Editing an antibody Fv against Maritimibacter acetolactate synthase

The target was acetolactate synthase from Maritimibacter, possibly a single domain of it: MRRHIYFTTTEGYAGLIRPLDHARRMGFDLISVAAHQHGEGLDVTLTLAGLTDGAVATLAARIDGGLGCAITAPSEVAA

The starting Fv, numbered sequentially along each chain, with H: marking heavy-chain residues, L: light-chain residues and no prefix those of the target, was: VH: EVQLVESGGGLIQPGGSLRLSCAASGFTFSSYRMSWVRQAPGKGLEWVSVILPNGYTFYADSVKGRFTISRDNSKNTLYLQMSSLRAEDTAVYYCARIKFTYLEYWGQGTMVTVSS VL: DIQMTQSPFTLSASVGDRVTITCRASQSGSKYLNWYQQKPGKAPKLLIYATSKLQSGVPSRFSGSESGTDFTLTISSLQPEDFATYYCQQHSMGIYTFGQGTKVEIK

A model of the two together, with the target as the first chain:
């Protein structure tokens, strides 16, 4: 089952790479990444699979707690 | 020159419906998350809703199922459709542009009064 | 359930005073906190973002700081135009939460 994670970052590449590395280390399957510039920051959608809803919530909390990163909407089931 | 101008406020009876508009100018509206925030007379600020550039929406528990945020990017306009209005919805409603985790620019607000 | 505890609710001060307003954030929330100023009859205005960064056009007498879960807004020398209500705001997991406000009044 696929899940979307929506977040924003002000930290450029580091703000994208750190969340992706968290997902990789947790063992998620990466389905897609979409990142769009928003002023000096990025708005990012991750589409992930392969783990539980609890693991998705853990990753989202890590992203929200990371330097210059914030979750912008609740996670949801991807089509 | 970011400008946000709310309109559509007024007096309405409980159970009624009202649609608020927020006209945006001076920035690329379609690229920004937008929010509604309200303030009851003499009270503090209460976040109401957010809409992402991709159309995803999220609401405060107090308004879920009664309010709908939407946007028309071709008209640079944000909307709040309010239904099943209650006395506790009486407030000045502000629209705001979001950057990162903060409400960067605010409109001047429009007053909604829900009273018999 | 995320809560912001702001103190004091009301503060009386004179022009030239050092003013300190405190906001206690939820342990589960974002570490960054924002501050807004609202004058009577006006919309709120962003003052400080990301705990300590001044929004463009905000005078340097305003500063923000953090110690643990306590966040502080300081006005080093209160000016007549600073009599207003101040709100802190936290973001966590897509939710925006405001403190109750602190009204700074003429003594």
């Amino acid at each position: 089952m696929r899940r979307h994670i929506y977040f924003t970052t002000t930290e450029g590449y580091a703000g994208l790479i750190r969340p992706l590395d968290h997902a990789r280390r947790m063992g998620f399957d990466l389905i897609s990444v979409a990142a769009h510039q928003h002023g000096e920051g990025l708005d990012v959608t991750l589409t992930l699979a392969g783990l539980t809803d609890g693991a998705v919530a853990t990753l989202a909390a890590r992203i929200d707690g990371g330097l210059g990163c914030a979750i912008t909407a609740p996670s949801e089931v991807a089509a | 020159e970011v400008q946000l101008v709310e309109s559509g406020g007024g007096l309405i009876q409980p159970g009624g419906s009202l649609r608020l508009s927020c006209a945006a100018s001076g920035f690329t509206f379609s690229s920004y998350r937008m929010s509604w925030v309200r303030q009851a007379p003499g009270k503090g600020l209460e976040w109401v809703s957010v809409i992402l550039p991709n159309g995803y929406t999220f609401y405060a528990d107090s308004v879920k199922g009664r309010f709908t945020i939407s946007r028309d990017n071709s008209k640079n306009t944000l909307y709040l459709q309010m239904s099943s209005l209650r006395a506790e919805d009486t407030a000045v409603y502000y629209c705001a542009r979001i950057k990162f985790t903060y409400l960067e620019y605010w409109g001047q607000g429009t007053m909604v009064t829900v009273s018999s | 359930d995320i809560q912001m505890t702001q103190s004091p609710f009301t503060l009386s001060a004179s022009v030239g005073d050092r003013v300190t307003i405190t906001c206690r954030a939820s342990q589960s929330g974002s570490k960054y906190l924002n501050w807004y100023q609202q004058k009577p009859g006006k919309a709120p205005k962003l003052l400080i973002y990301a705990t300590s960064k001044l929004q463009s056009g905000v005078p340097s007498r305003f500063s923000g700081s953090e110690s643990g879960t306590d966040f502080t807004l300081t006005i080093s020398s209160l000016q007549p135009e600073d009599f207003a209500t101040y709100y802190c705001q936290q973001h966590s997991m897509g939710i925006y939460t405001f403190g109750q406000g602190t009204k700074v009044e003429i003594k």

All structures and binding effects were predicted by computation, and none was measured.

The first variant combined H:R33Q, H:L52F and L:S92D, and predicted binding was far weaker. In the starting design, H:R33 in CDR-H1 rested against T72, H:L52 in CDR-H2 lay on Y6 and A73, and L:S92 in CDR-L3 grazed D64. The variant could not be placed reliably on the target. An aspartate beside D64 may have been repelled, but the three edits could not be separated.

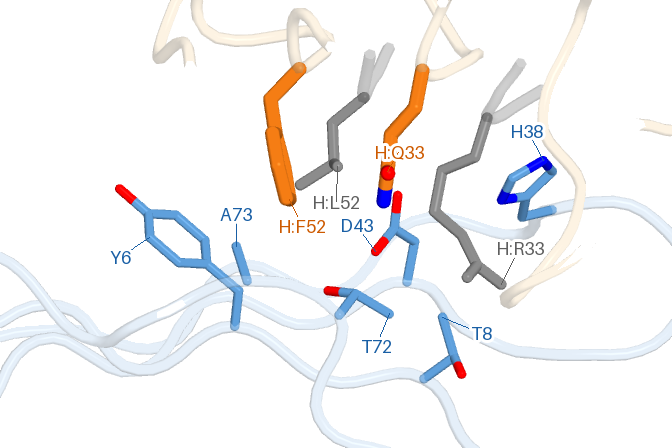
H:L52F and H:R33Q are shown near Y6, T72 and A73, with old side chains gray, new ones orange and target residues blue. Only one of the repeated predictions is pictured each time, with dashes for its possible hydrogen bonds; only those that persist from model to model count as bonds in the text.

Together, H:L52Y, H:I98Y and L:S92K were predicted to diminish binding. H:I98 in CDR-H3 had made no lasting contact, and the new complex was too uncertain to interpret. Both aromatic replacements for H:L52 had now appeared in weaker variants, hinting that space beside Y6 was limited.

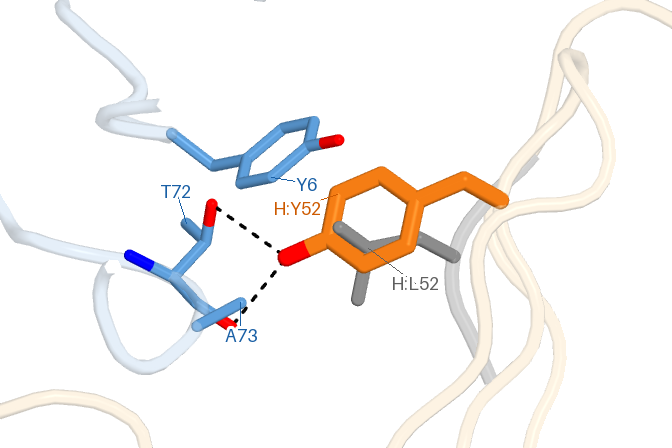
H:L52Y is shown with Y6, T72 and A73.

With H:P53R alone, computed binding went up. The proline in CDR-H2 had only brushed D43, whereas arginine formed a salt bridge with it and lay against H36, to which it also hydrogen-bonded. A long, positive side chain apparently suited this polar patch. The variant became the incumbent, the design on which further edits were made.

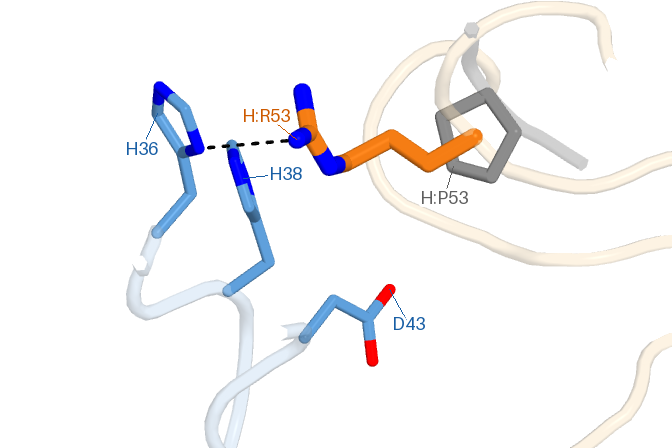
H:P53R is shown with H36, H38 and D43.

H:R53H was predicted to be tolerated, with little change in binding. Histidine gave up the H36 contacts and the salt bridge but touched and hydrogen-bonded to D43, while L:K31 gained contact with G66. A polar partner for this patch may therefore have mattered more than a full charge. The incumbent kept its arginine.

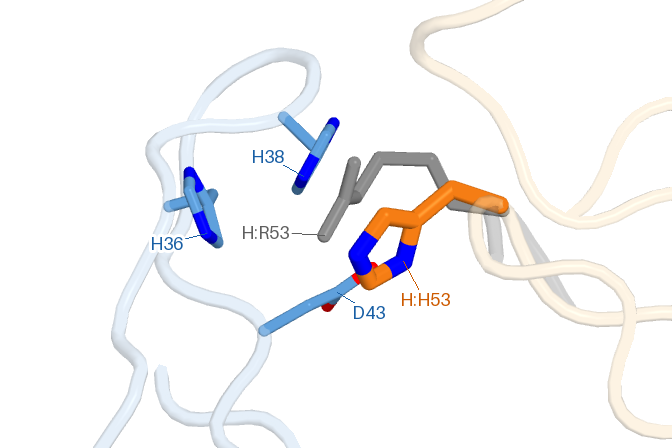
H:R53H is shown with H36, H38 and D43.

The combination of H:S31T, H:F100Y and L:G94K was predicted to be severely damaging. H:S31 had touched H38, the ring of H:F100 in CDR-H3 had covered T8, T10, G68, C69 and A70, and L:G94 had made a backbone-to-backbone hydrogen bond with I71. No dependable binding mode remained to show which edit was responsible.

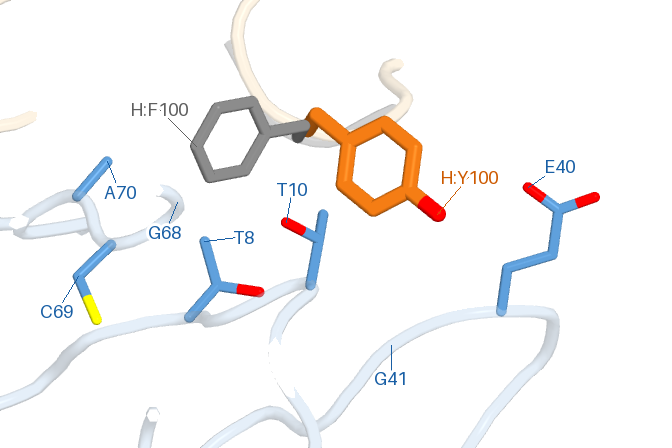
H:F100Y is shown near T8, T10, C69 and A70, with the variant laid onto the earlier design's pose.

When H:F100Y was joined by L:M93R and L:G94A, computed binding fell sharply. L:M93 had lain against A60, A61, D64 and I71, with a backbone hydrogen bond to D64. The variant's placement was uncertain. Arginine may have suited those largely nonpolar neighbors poorly, and even alanine can restrict a backbone shape that glycine allows.

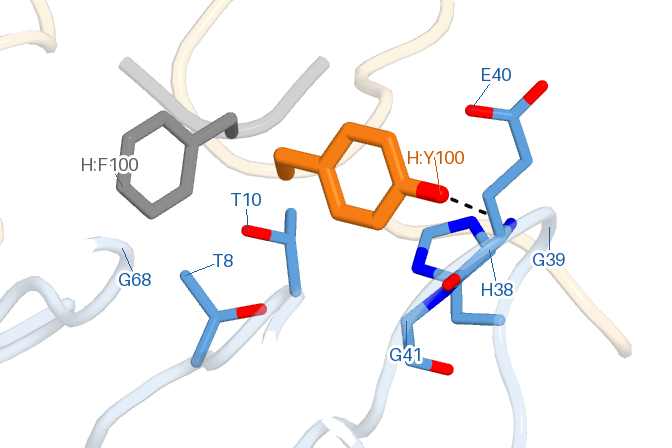
H:F100Y is shown near T8, T10, E40 and G68.

A variant carrying H:F100R and L:Y32F was far inferior by the score. L:Y32 in CDR-L1 had only skimmed L67 and G68, and the new contacts could not be established. The more drastic edit was at H:F100, where a charged, flexible side chain replaced a flat ring over small, uncharged residues, making it the likelier cause.

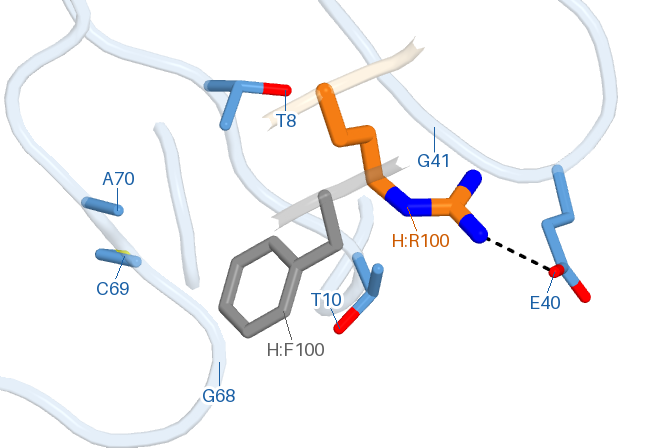
H:F100R is shown near T8, T10, C69 and A70.

H:S31H, H:F100G and L:G94F also gave much weaker predicted binding, with no trustworthy pose. Glycine removed the ring that had covered the patch around T8 and C69, and phenylalanine added bulk where the backbone met I71. Either could have been costly, as could the larger residue beside H38.

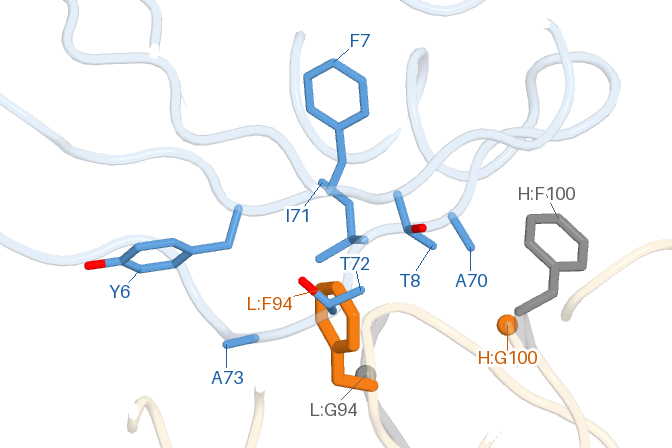
H:F100G and L:G94F are shown near T8, A70 and I71, with the variant laid onto the earlier design's pose.

The set H:S31P, H:Y56L and L:H91M was predicted to boost binding. Proline preserved the contact with H38, and leucine in CDR-H2 kept Y6 while releasing E76. Methionine in CDR-L3 exchanged a hydrogen bond to the I71 backbone for contacts with A70 and T72. Elsewhere, H:F100 gained T9 and lost G68, L:S92 hydrogen-bonded to D64, and H:L52 withdrew from Y6 and T72. Better nonpolar fit may have outweighed the losses, though no single edit could be credited. All three entered the incumbent.

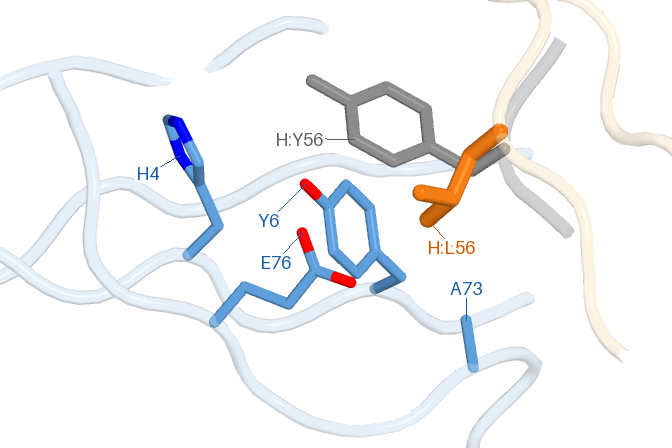
H:Y56L is shown with Y6, A73 and E76.

Computed binding went down steeply with H:T101D and L:S92D. H:T101 in CDR-H3 had lightly touched A70, and L:S92 had hydrogen-bonded to D64. The variant had no credible pose. One new carboxylate would plausibly have faced another at D64, while the second would have found no compensating charge at A70.

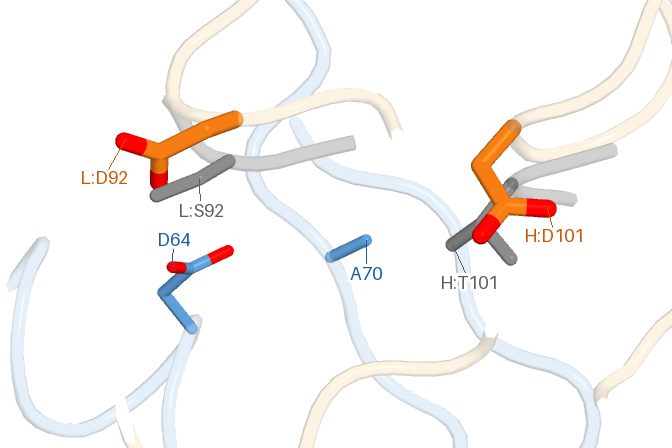
L:S92D and H:T101D are shown with D64 and A70.

H:F58L paired with L:G94F was predicted to be highly damaging. The Fv adopted a different pose, in which leucine no longer held the P74 contact made by H:F58 in CDR-H2. L:F94 lost the backbone bond to I71 and instead covered T8, T10, G68, C69 and A70, the patch first occupied by H:F100. That surface seemed to attract an aromatic ring, but these new contacts did not compensate for the rearrangement.

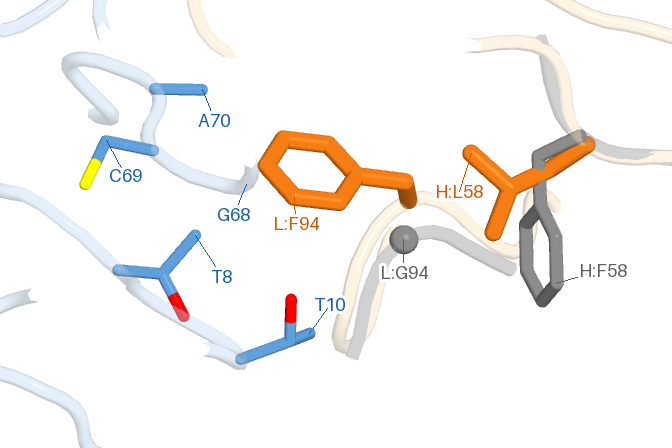
L:G94F and H:F58L are shown with T8, T10, G68, C69 and A70, with the old binder laid onto the new pose.

The single edit H:R33H weakened predicted binding. In the incumbent, this arginine lay against T8 and T72 and formed a salt bridge with D43, which histidine scarcely reached. H:R53 took up a salt bridge with D43, and L:K31 bonded to both the backbone and the carboxylate of D64, yet these gains fell short. Both the reach and the charge of H:R33 probably mattered.

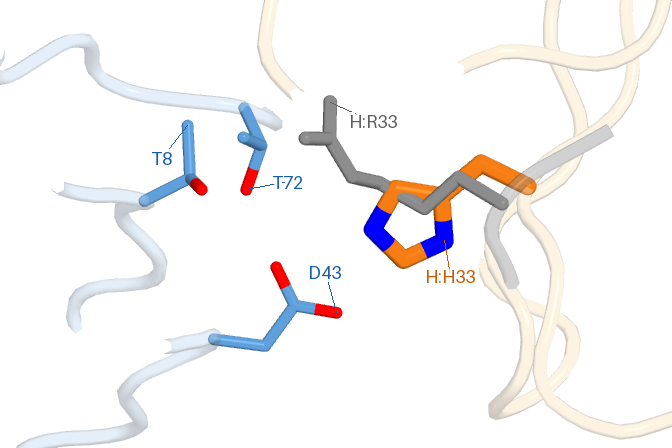
H:R33H is shown with T8, D43 and T72.

H:K99L with L:Y32F was predicted to be advantageous, and the pair was carried forward. The lysine in CDR-H3 had made no stable contact, and leucine only grazed H38, E40 and G41. L:F32 kept the tyrosine's contact with G65 and added G68, consistent with a ring lying on the exposed backbone of glycines. The shares of the two edits were unknown, but this result further implicated H:F100R in the earlier loss with L:Y32F.

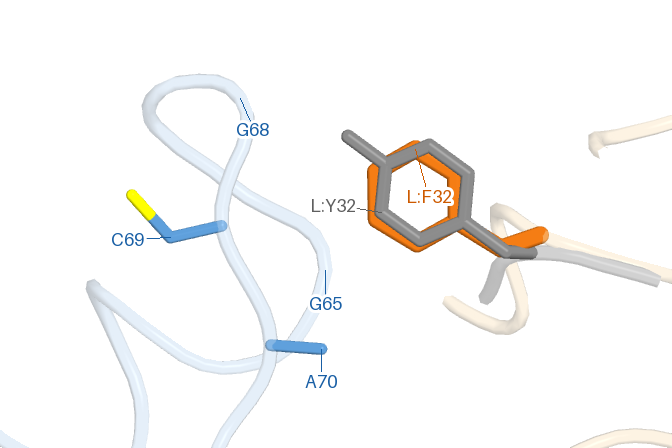
L:Y32F is shown with G65, G68, C69 and A70.

Predicted binding was much weaker after L:K31F. Lysine in CDR-L1 had rested on G65, which phenylalanine hardly touched. The pose shifted, separating H:F100 from C69 and L:M93 from A60. A flexible, positive side chain may have fitted this edge near D64 better than a rigid ring, and the disturbance extended well beyond the edited site.

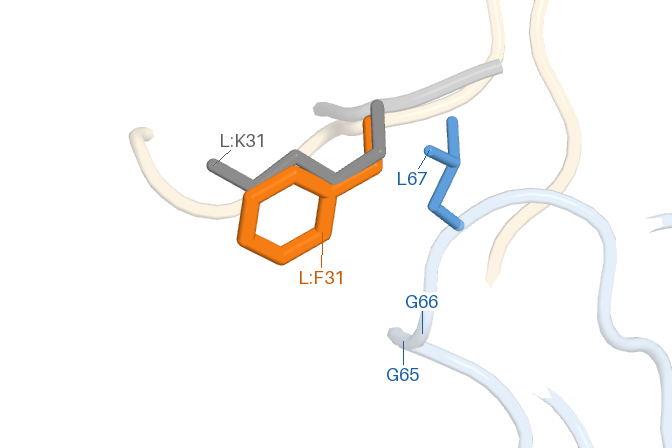
L:K31F is shown with G65, G66 and L67, with the old binder laid onto the new pose.

H:P31R, too, was far inferior by the score. Proline had sat against H38, whereas arginine made only glancing contact. H:R33 lost its hydrogen bond and contact with T8, and H:R53 its hydrogen bond to H36, although H:F100 gained G68 and L:M91 gained I71. A compact residue here probably helped the nearby arginines stay in position.

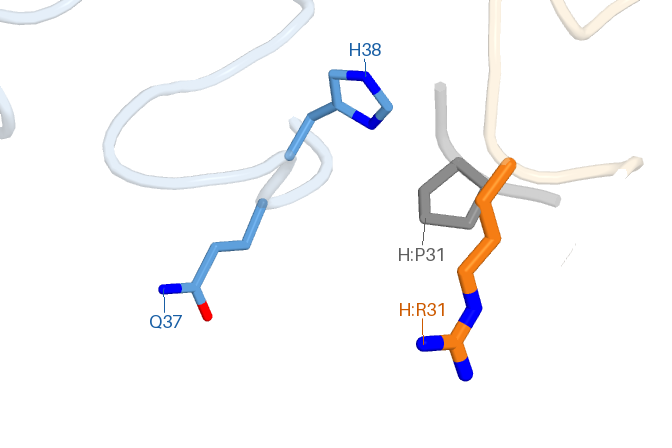
H:P31R is shown with Q37 and H38.

With H:F58W and L:S92V, computed binding rose. Tryptophan retained A73 and P74 and extended to T72 and V77, while valine gave up the hydrogen bond to D64 and only brushed it. H:L52 regained Y6, L:I95 met P74, and L:M93 lost A61. The broader ring on a largely nonpolar stretch offered a plausible explanation, although it was not tested alone. This variant became the incumbent.

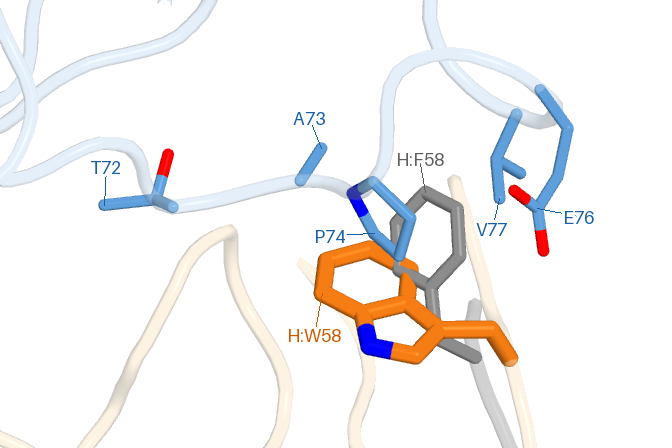
H:F58W is shown with T72, A73, P74 and V77.

H:L56I and H:T57I together were predicted to diminish binding. H:L56 had touched both Y6 and V77, but isoleucine kept only Y6, and the faint contact between H:T57 and V77 also disappeared. Moving the branch at position 56 closer to the backbone may have spoiled the fit, though the neighboring edit could have contributed. The incumbent was retained.

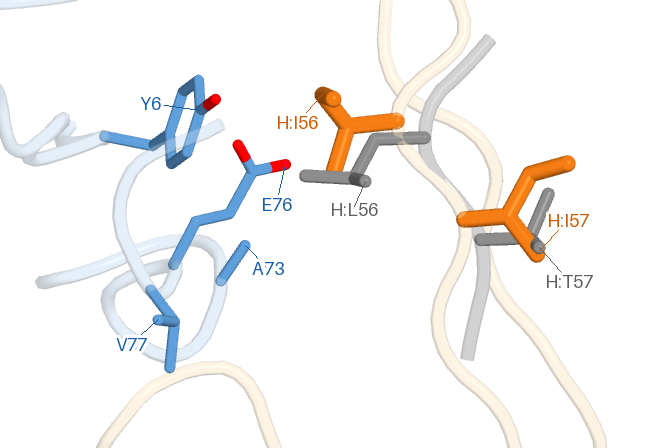
H:L56I and H:T57I are shown with Y6, A73, E76 and V77.

The best design overall carried H:S31P, H:P53R, H:Y56L, H:F58W, H:K99L, L:Y32F, L:H91M and L:S92V. Its interface was modelled with confidence, and its predicted binding was far stronger than at the start. Its sequence was: VH: EVQLVESGGGLIQPGGSLRLSCAASGFTFSPYRMSWVRQAPGKGLEWVSVILRNGLTWYADSVKGRFTISRDNSKNTLYLQMSSLRAEDTAVYYCARILFTYLEYWGQGTMVTVSS VL: DIQMTQSPFTLSASVGDRVTITCRASQSGSKFLNWYQQKPGKAPKLLIYATSKLQSGVPSRFSGSESGTDFTLTISSLQPEDFATYYCQQMVMGIYTFGQGTKVEIK

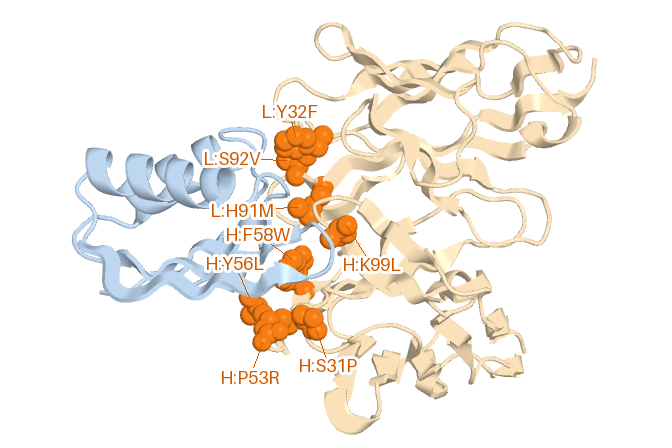
The whole final complex is shown with the target pale blue, the binder pale orange and side chains that differ from the start as orange spheres.

The predictions favored polar partners for the target's strand residues: H:R33 for D43 and T8, arginine or histidine at H:53 for the H36 and D43 patch, and H:N54 hydrogen-bonding to Y6. Compact H:P31 lay against H38, beside H:Y32, which bonded to the G39 backbone. Elsewhere they favored nonpolar cover, with H:F100 over T8, T9, T10 and C69, H:W58 along T72 to P74 and V77, leucines at H:52 and H:56 on Y6, and L:M91 on A70 and T72. L:M93 and L:G94 supplied backbone bonds to D64 and I71, while L:K31 and L:F32 covered G65.

Single edits argued against histidine at H:33, arginine at H:31 and phenylalanine at L:31. Evidence from combined edits, and thus less certain, argued against replacing H:F100 or L:G94, enlarging H:L52, placing isoleucines at H:56 and H:57, or adding charge at L:92 or H:101.